The target is a DUF1687 domain-containing protein from Onygenales.

Target sequence: MFRFHKTLDIITLFHKPSLASSTKALNVLQKASTAIKERSTTSSSGAPLRGSDFELNVTEEPPTADQLSLIMDYMTSSPLASGGIGVGKPGDLVSGATDRPDAIKKLKENADSFIRPVVVDWNNGKAVVATSESAILKLLSEET

Starting antibody Fv, numbered sequentially along each chain: VH: QVQLQESGPGLVKPSETLSLTCTVSGFIVSKYDLHWVRQAPGKGLEWLGVIRKSGSTTYNTPFTSRLTISVDTSKNQFSLKLSSVTAADTAVYYCARTFALVLSHWGQGTLVTVSS VL: EIVLTQSPDFQSVTPKEKVTITCRASQSIEARLHWYQQKPDQSPKLLIKHGFLPASGIPSRFSGSGSGTDFTLTINSLEAEDAATYYCQQNYGTPDTFGQGTKLEIK

A model of the two together, with the target as the first chain:
Amino acid sequence: MFRFHKTLDIITLFHKPSLASSTKALNVLQKASTAIKERSTTSSSGAPLRGSDFELNVTEEPPTADQLSLIMDYMTSSPLASGGIGVGKPGDLVSGATDRPDAIKKLKENADSFIRPVVVDWNNGKAVVATSESAILKLLSEET
Amino acid sequence: QVQLQESGPGLVKPSETLSLTCTVSGFIVSKYDLHWVRQAPGKGLEWLGVIRKSGSTTYNTPFTSRLTISVDTSKNQFSLKLSSVTAADTAVYYCARTFALVLSHWGQGTLVTVSS
Amino acid sequence: EIVLTQSPDFQSVTPKEKVTITCRASQSIEARLHWYQQKPDQSPKLLIKHGFLPASGIPSRFSGSGSGTDFTLTINSLEAEDAATYYCQQNYGTPDTFGQGTKLEIK
Repeated sequence: MFRFHKTLDIITLFHKPSLASSTKALNVLQKASTAIKERSTTSSSGAPLRGSDFELNVTEEPPTADQLSLIMDYMTSSPLASGGIGVGKPGDLVSGATDRPDAIKKLKENADSFIRPVVVDWNNGKAVVATSESAILKLLSEET
Repeated sequence: QVQLQESGPGLVKPSETLSLTCTVSGFIVSKYDLHWVRQAPGKGLEWLGVIRKSGSTTYNTPFTSRLTISVDTSKNQFSLKLSSVTAADTAVYYCARTFALVLSHWGQGTLVTVSS
Repeated sequence: EIVLTQSPDFQSVTPKEKVTITCRASQSIEARLHWYQQKPDQSPKLLIKHGFLPASGIPSRFSGSGSGTDFTLTINSLEAEDAATYYCQQNYGTPDTFGQGTKLEIK
């Protein structure tokens, strides 16, 4: 029965428990995860949710340099980035950063320079600075 | 669901132009980067080129003078033309689409044989 | 052009054993390395994205690691259905390139 397992999509919350916005983001993601496991196909706002489960990874660690690079790529190339709240500059992810190389440099120098909360859907290439429930729910929506 | 399907002649004479069409469903061709990849019998995968959603193209170096990739938005199709073919161009040809920066959706492939 | 070199070219493996396939890039490609499985007469199937991230629905026995120049695909408990050719691919630099492939067979 448990011999064959398939991997789930991974959604990471880069969390800071001391921030109310980050705790709210955690609550939204946990509720969505529960709703999808109970096979709910819609969010509380009536928008379609994912058709399949995801694994929620909550970490207080900053991203690695390679992860930060990928997050920046996702924010610039994602449909959310082209028309949504998740459109961000390197300085929205790393305090004081002026461009991509500078963001990586500043993160390596001081891990606390990473600005949280950030939600990343690695499998679908989406990332948001998680400033609102609507941004998170839009990120959770499946590809059209 | 997202699907891609290659079509075109299975046999092409040397010196002529190989022409293939990729018909898609579940997405709009002009909104994604679209690739062609080929595989000679018993050999590895070879990237041919991409047409980006911007309309810009990039071709692998050996093919820059012979390859054209284009999009037909009215038919929701994209195509490959490879001119001046030789036996070395005999291969299975795949169309593919990116998702999240990765070639995640592939057609079934179509064998094209270059022979007299 | 960025050259990807896979090792080994071919491996015959006993079921339930661990298999490791490597891919080395001729220059740093960060984490822009992806793994594909191709069974005979089939199109390539995406397994691992960005060096480490399993594609949706892939069996959990497949994992990837590495960044920069050295990358590894691991199958932790080989199944008979895993007999296939495996390719690494990079999209860091233009043109995109593939490794030469690694063929796995079952003993």

All structures and outcomes here come from computational predictions, and none has been measured.

## Mutant 1: light E30K + A31H

In the starting design, light E30 hydrogen-bonds to target S69, and light A31 rests against target D66. Applied to this design, E30K + A31H strongly disfavors predicted binding. No reliable binding mode emerges. Loss of the hydrogen bond or crowding by histidine could be responsible, but the two effects cannot be separated.

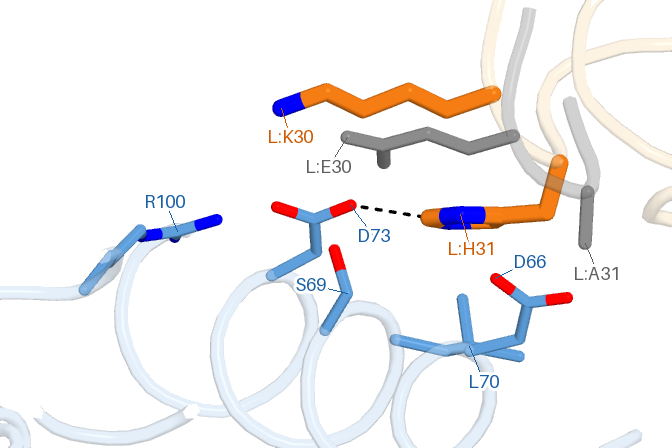
Light E30K + A31H near target D66, S69, L70, D73 and R100, with old side chains gray, new ones orange and target residues blue. These views use one predicted model apiece and draw its polar contacts as dashes; the discussion ignores those that don't recur across predictions.

## Mutant 2: heavy Y32F + light L53F

Heavy Y32 grazes target E143 and T144, while light L53 sits against target W122 and N123. The Y32F + L53F variant is predicted to lose affinity. Its placement is uncertain. A rigid ring may fit poorly in the leucine's space, though the missing tyrosine hydroxyl could also matter.

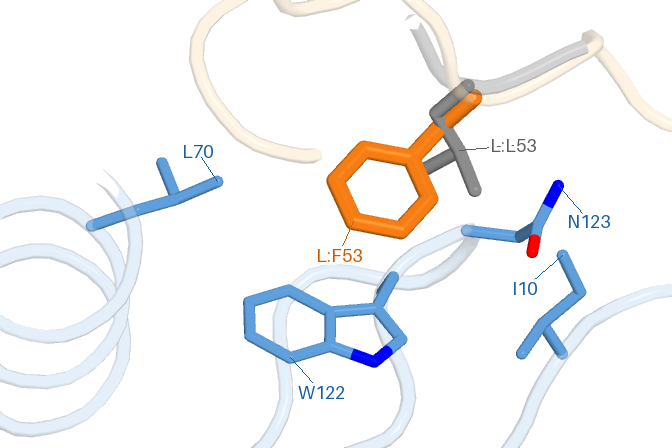
Light L53F with target I10, L70, W122 and N123.

## Mutant 3: heavy L101W

Heavy L101, in CDR-H3, lies against D73 and Y74 on a target helix. For the L101W variant, computed affinity declines sharply. The new contacts cannot be assigned, but the indole is plausibly too bulky for this spot.

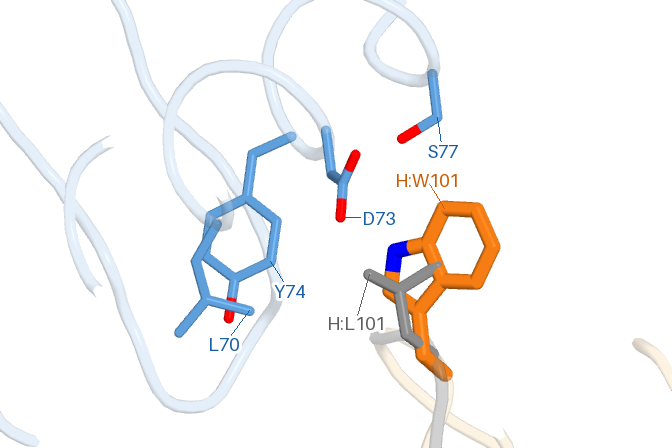
Heavy L101W with target L70, D73, Y74 and S77.

## Mutant 4: heavy L101N

Asparagine replaces the same leucine beside target D73 and Y74. For the L101N variant, the modelled interface binds far worse. There is no dependable structure to inspect. Asparagine is close to leucine in size but polar, which suggests that the position needs hydrophobic surface as well as a suitable volume.

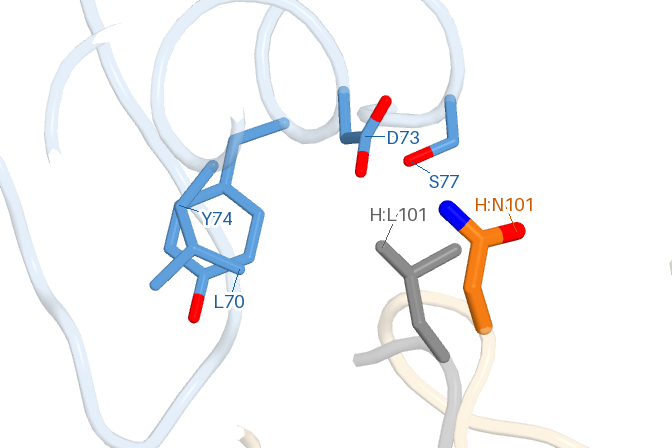
Heavy L101N beside target L70, D73, Y74 and S77.

## Mutant 5: heavy L101D + light K49Y

Heavy L101 contacts target D73 and Y74. Light K49, in the framework, leans on target N123 and hydrogen-bonds to its backbone. If the binder takes on L101D + K49Y, its engagement is expected to be severely impaired. The complex is poorly defined. Aspartate could repel target D73 and tyrosine could forfeit the backbone bond, so either substitution may contribute.

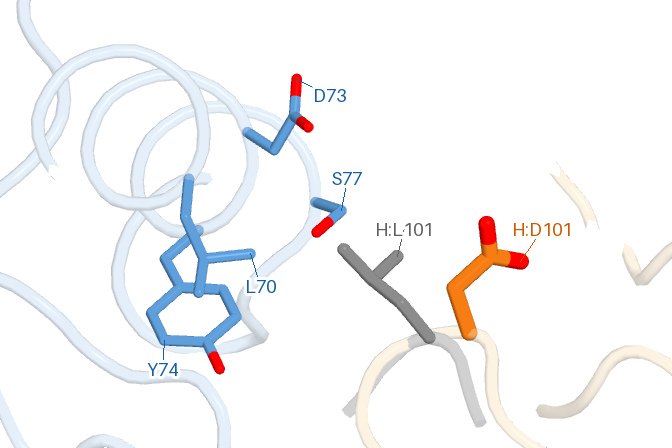
Heavy L101D, laid onto the earlier design's pose, with target L70, D73, Y74 and S77.

## Mutant 6: heavy K53R

Heavy K53, in CDR-H2, makes only glancing contact with target S77. Applied to the running best, still the starting design, K53R disfavors predicted binding. The mutant has no clear placement, and so marginal a contact does not explain why keeping the charge is insufficient.

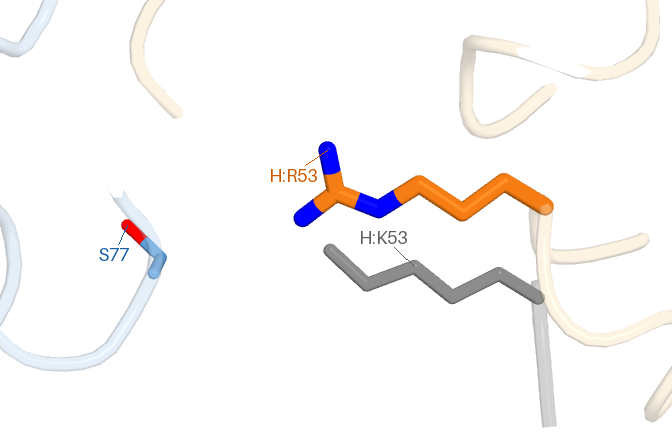
Heavy K53R with target S77.

## Mutant 7: light R32K

Light R32, in CDR-L1, forms a salt bridge with target D73 but also lies near the positive charge of target R100. The R32K variant gains substantially in predicted affinity and becomes the running best.

Lysine keeps the salt bridge, and the close approach to target R100 disappears. Its compact ammonium group probably reaches the aspartate with less repulsion than arginine's broad guanidinium suffers. The gain comes even though heavy F99 loses its packing against target E143.

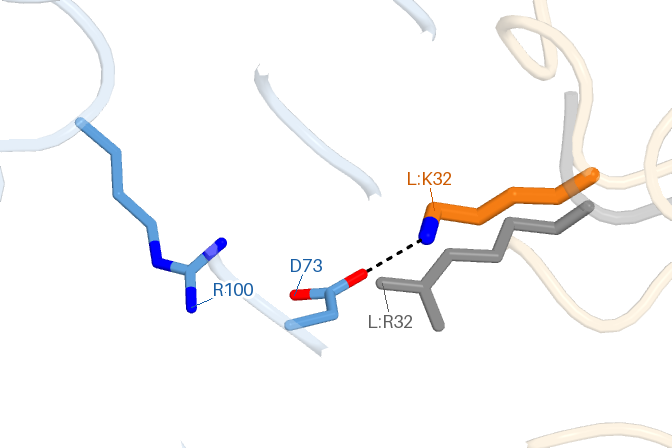
Light R32K with target D73 and R100.

## Mutant 8: heavy A100S + L101K

Heavy A100 rests on target N124, and its neighbor L101 on target D73 and Y74. For the A100S + L101K variant, predicted affinity declines steeply. No trustworthy arrangement is found. Although lysine could in principle pair with target D73, both substitutions put polar groups where nonpolar packing seems preferred.

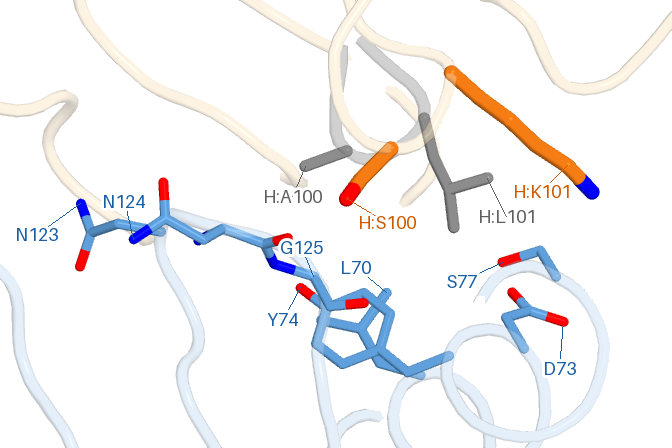
Heavy A100S + L101K with target L70, D73, Y74, S77, N123, N124 and G125.

## Mutant 9: heavy A100N

Here heavy A100, whose methyl group meets target N124, changes alone. For the A100N variant, the computed interface binds much worse. Its geometry is unresolved. The space may be too tight for an amide, or lack partners to replace the water that the amide sheds.

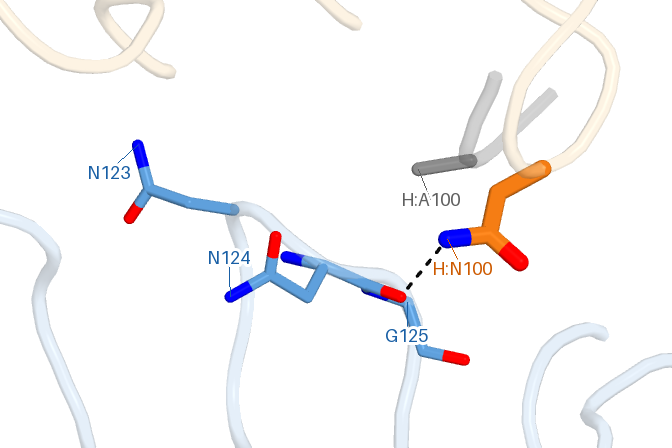
Heavy A100N with target N123, N124 and G125.

## Mutant 10: heavy L101F

Phenylalanine replaces the leucine that touches target D73 and Y74. With L101F, the binder's engagement is predicted to be greatly impaired.

The ring keeps both contacts and also reaches target S77, so the contacts alone do not account for the loss. Together with the earlier mutants, this suggests that leucine's branched shape matters and that hydrophobicity is not enough.

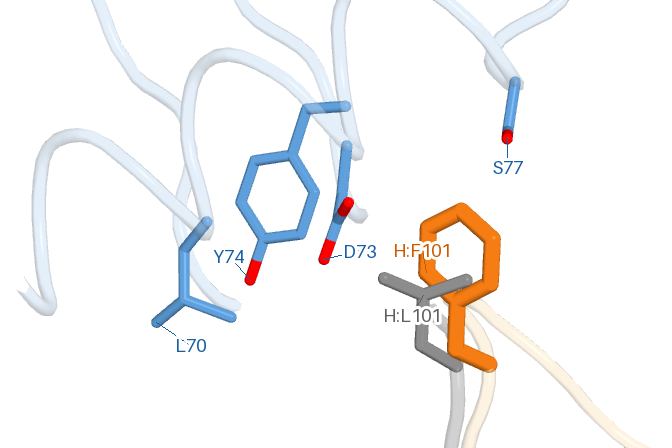
Heavy L101F near target L70, D73, Y74 and S77.

## Mutant 11: heavy F99T + light H50I

Heavy F99 lies against target N124. Light H50 contacts target L70 and hydrogen-bonds to target Y74. Applied to the running best, F99T + H50I is roughly binding-neutral in the prediction and is not carried forward.

Heavy T99 only brushes target N123 and N124, while light I50 packs against target L70 and W122 without the hydrogen bond. Elsewhere, heavy K53 gains a hydrogen bond to the backbone of target S77, light K32 meets target L70, and heavy L101 loses its packing with target Y74. These gains and losses may cancel.

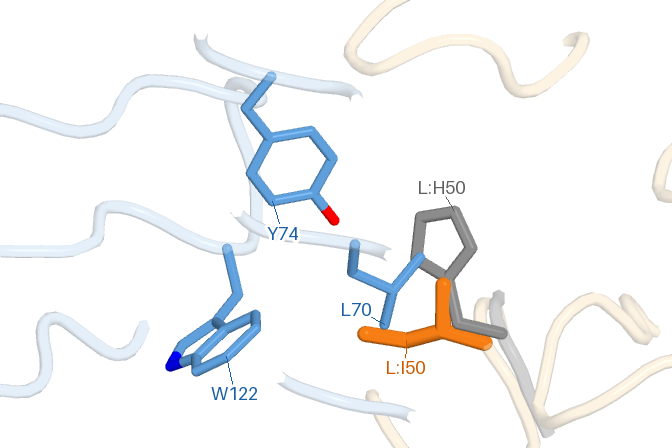
Light H50I with target L70, Y74 and W122.

## Mutant 12: heavy T58S

Heavy T58, in CDR-H2, has no persistent contact with the target. The T58S variant keeps about the same predicted affinity, and the running best is unchanged. Serine also makes no lasting contact, which probably explains the tolerance. Heavy K53 again picks up the backbone of target S77, without evident benefit.

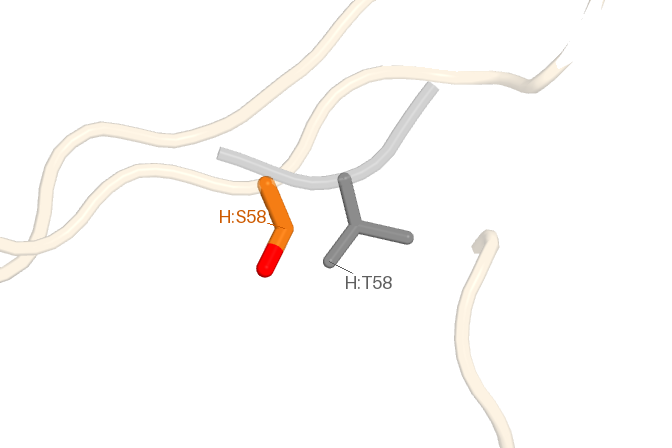
Heavy T58S, with no target residue near enough to draw.

## Mutant 13: light L53W

Light L53, in CDR-L2, nestles against target W122 and N123. For the L53W variant, modelled affinity declines sharply. No convincing complex results. Tryptophan probably overfills the site, a reading consistent with the loss in the double mutant containing light L53F.

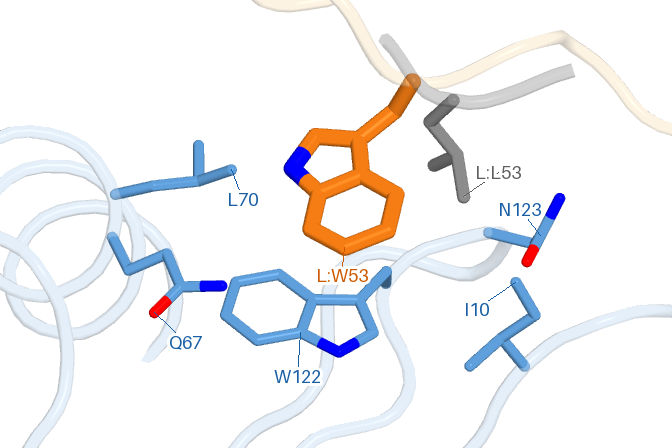
Light L53W with target I10, Q67, L70, W122 and N123.

## Mutant 14: light A55E + S56R

In CDR-L2, light A55 skims target T7 and N123, and light S56 hydrogen-bonds to target D9. For the A55E + S56R variant, the interface is predicted to bind better. Both substitutions join light R32K in the running best.

Light R56 lies against target D9, forms salt bridges with target D9 and E142, and hydrogen-bonds to target S52. The backbones of light E55 and G57 gain hydrogen bonds to target T7. A long, positive side chain seems well suited to this acidic patch, although neither substitution is tested alone.

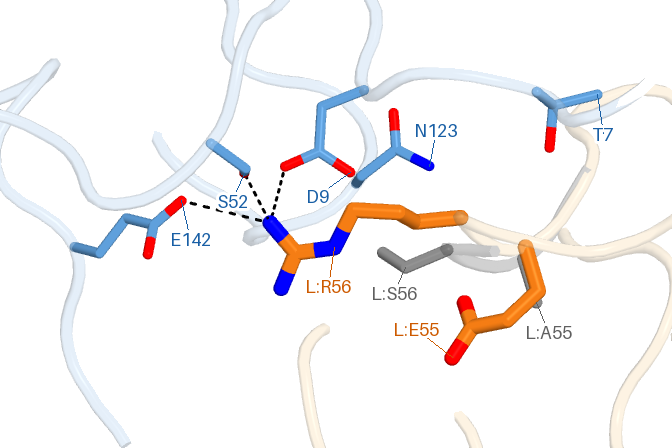
Light A55E + S56R with target T7, D9, S52, N123 and E142.

## Mutant 15: light K32T + H50M

Light K32 holds the salt bridge to target D73, while light H50 touches target L70 and hydrogen-bonds to target Y74. If the binder takes on K32T + H50M, its engagement is expected to be badly impaired.

The new contacts are uncertain. Neutral threonine cannot form the salt bridge, a plausible cause given that mutant 11 tolerates replacing the histidine. A penalty from methionine cannot be excluded.

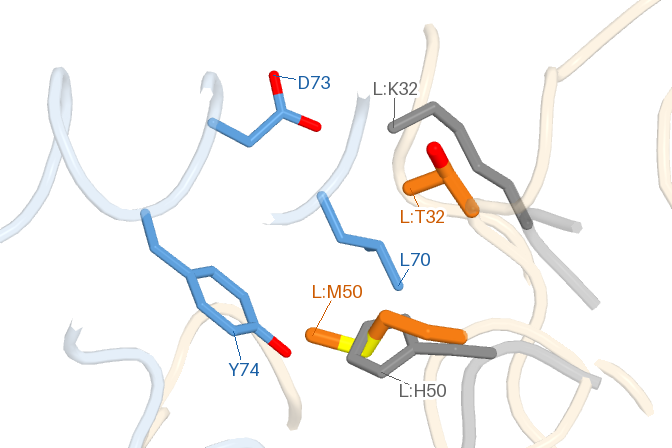
Light K32T + H50M with target L70, D73 and Y74.

## Mutant 16: light F52W

Light F52, in CDR-L2, makes no consistent contact with the target. Applied to the running best, F52W favors predicted binding and is carried forward.

The new tryptophan packs against target W122, and light I58 now also rests on target T7. The larger ring probably spans a gap that phenylalanine leaves open, burying more nonpolar surface.

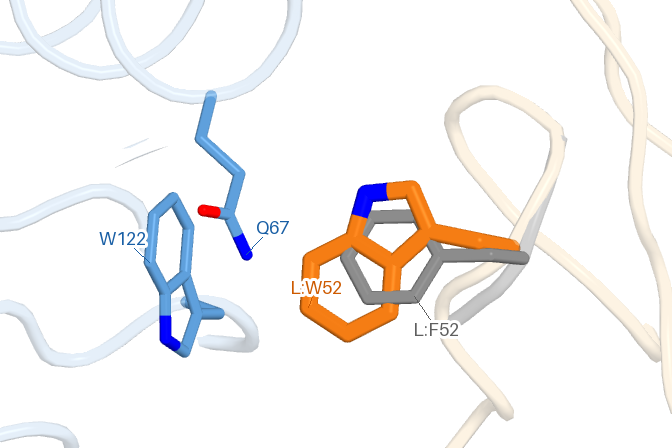
Light F52W with target Q67 and W122.

## Mutant 17: light L53Q

Glutamine replaces the leucine lying against target W122 and N123. The L53Q variant suffers a large loss of predicted affinity and is set aside.

Glutamine retains both contacts and adds a hydrogen bond to target N123. However, target T7 loses a hydrogen bond from the light G57 backbone and its packing with light I58. The new bond may not repay the cost of burying an amide and disturbing the adjoining segment.

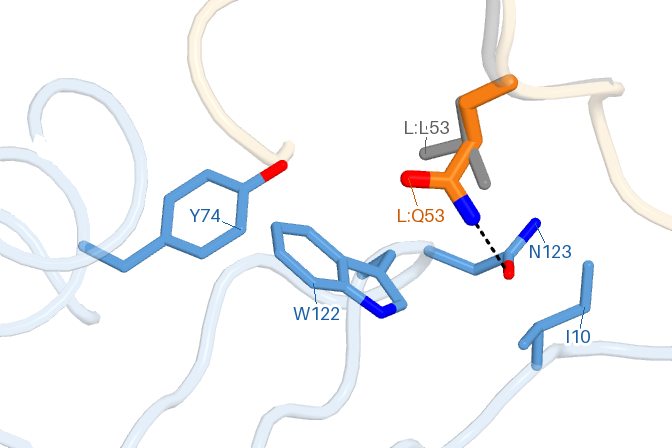
Light L53Q with target I10, Y74, W122 and N123.

## Overall best

The best design carries light R32K + F52W + A55E + S56R, with the heavy chain unchanged. It is predicted to bind far better than the start, through a confidently modelled interface.

Final sequence: VH: QVQLQESGPGLVKPSETLSLTCTVSGFIVSKYDLHWVRQAPGKGLEWLGVIRKSGSTTYNTPFTSRLTISVDTSKNQFSLKLSSVTAADTAVYYCARTFALVLSHWGQGTLVTVSS VL: EIVLTQSPDFQSVTPKEKVTITCRASQSIEAKLHWYQQKPDQSPKLLIKHGWLPERGIPSRFSGSGSGTDFTLTINSLEAEDAATYYCQQNYGTPDTFGQGTKLEIK

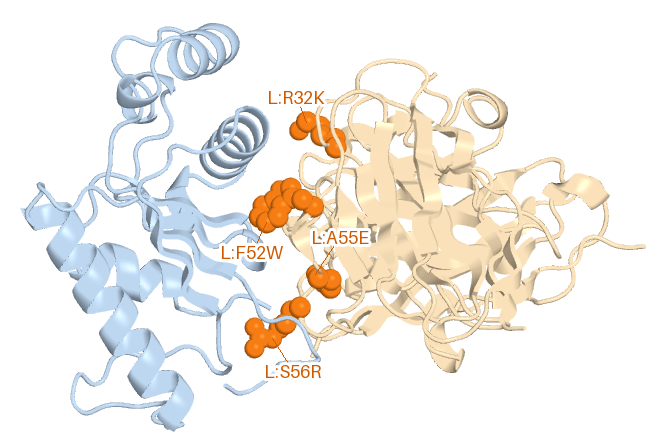
The final complex, with the target pale blue, the binder pale orange and side chains that differ from the start as orange spheres.

## What the target wants from a binder

Along the target helix bearing D73 and Y74, the predictions favor leucine at heavy 101 and lysine at light 32, which pairs with target D73 while avoiding target R100. Around target W122 to N124, they favor a small alanine at heavy 100, leucine at light 53 and a large aromatic tryptophan at light 52.

Near target D9, they favor arginine at light 56 together with glutamate at light 55. The arginine's salt bridge to target D9 persists in the final model, whereas the one to target E142 does not. Light G57, I58 and S60 hold target H5 and T7 largely through backbone hydrogen bonds, so this segment's shape is probably worth preserving. Heavy 58 tolerates serine, and heavy F99T + light H50I is tolerated as a pair.

The predictions argue against aromatic or polar replacements for either leucine, a larger polar residue at heavy 100 and, less certainly, removing the charge at light 32. Added bulk appears useful where it reaches unoccupied target surface, and costly where an aliphatic side chain already fits.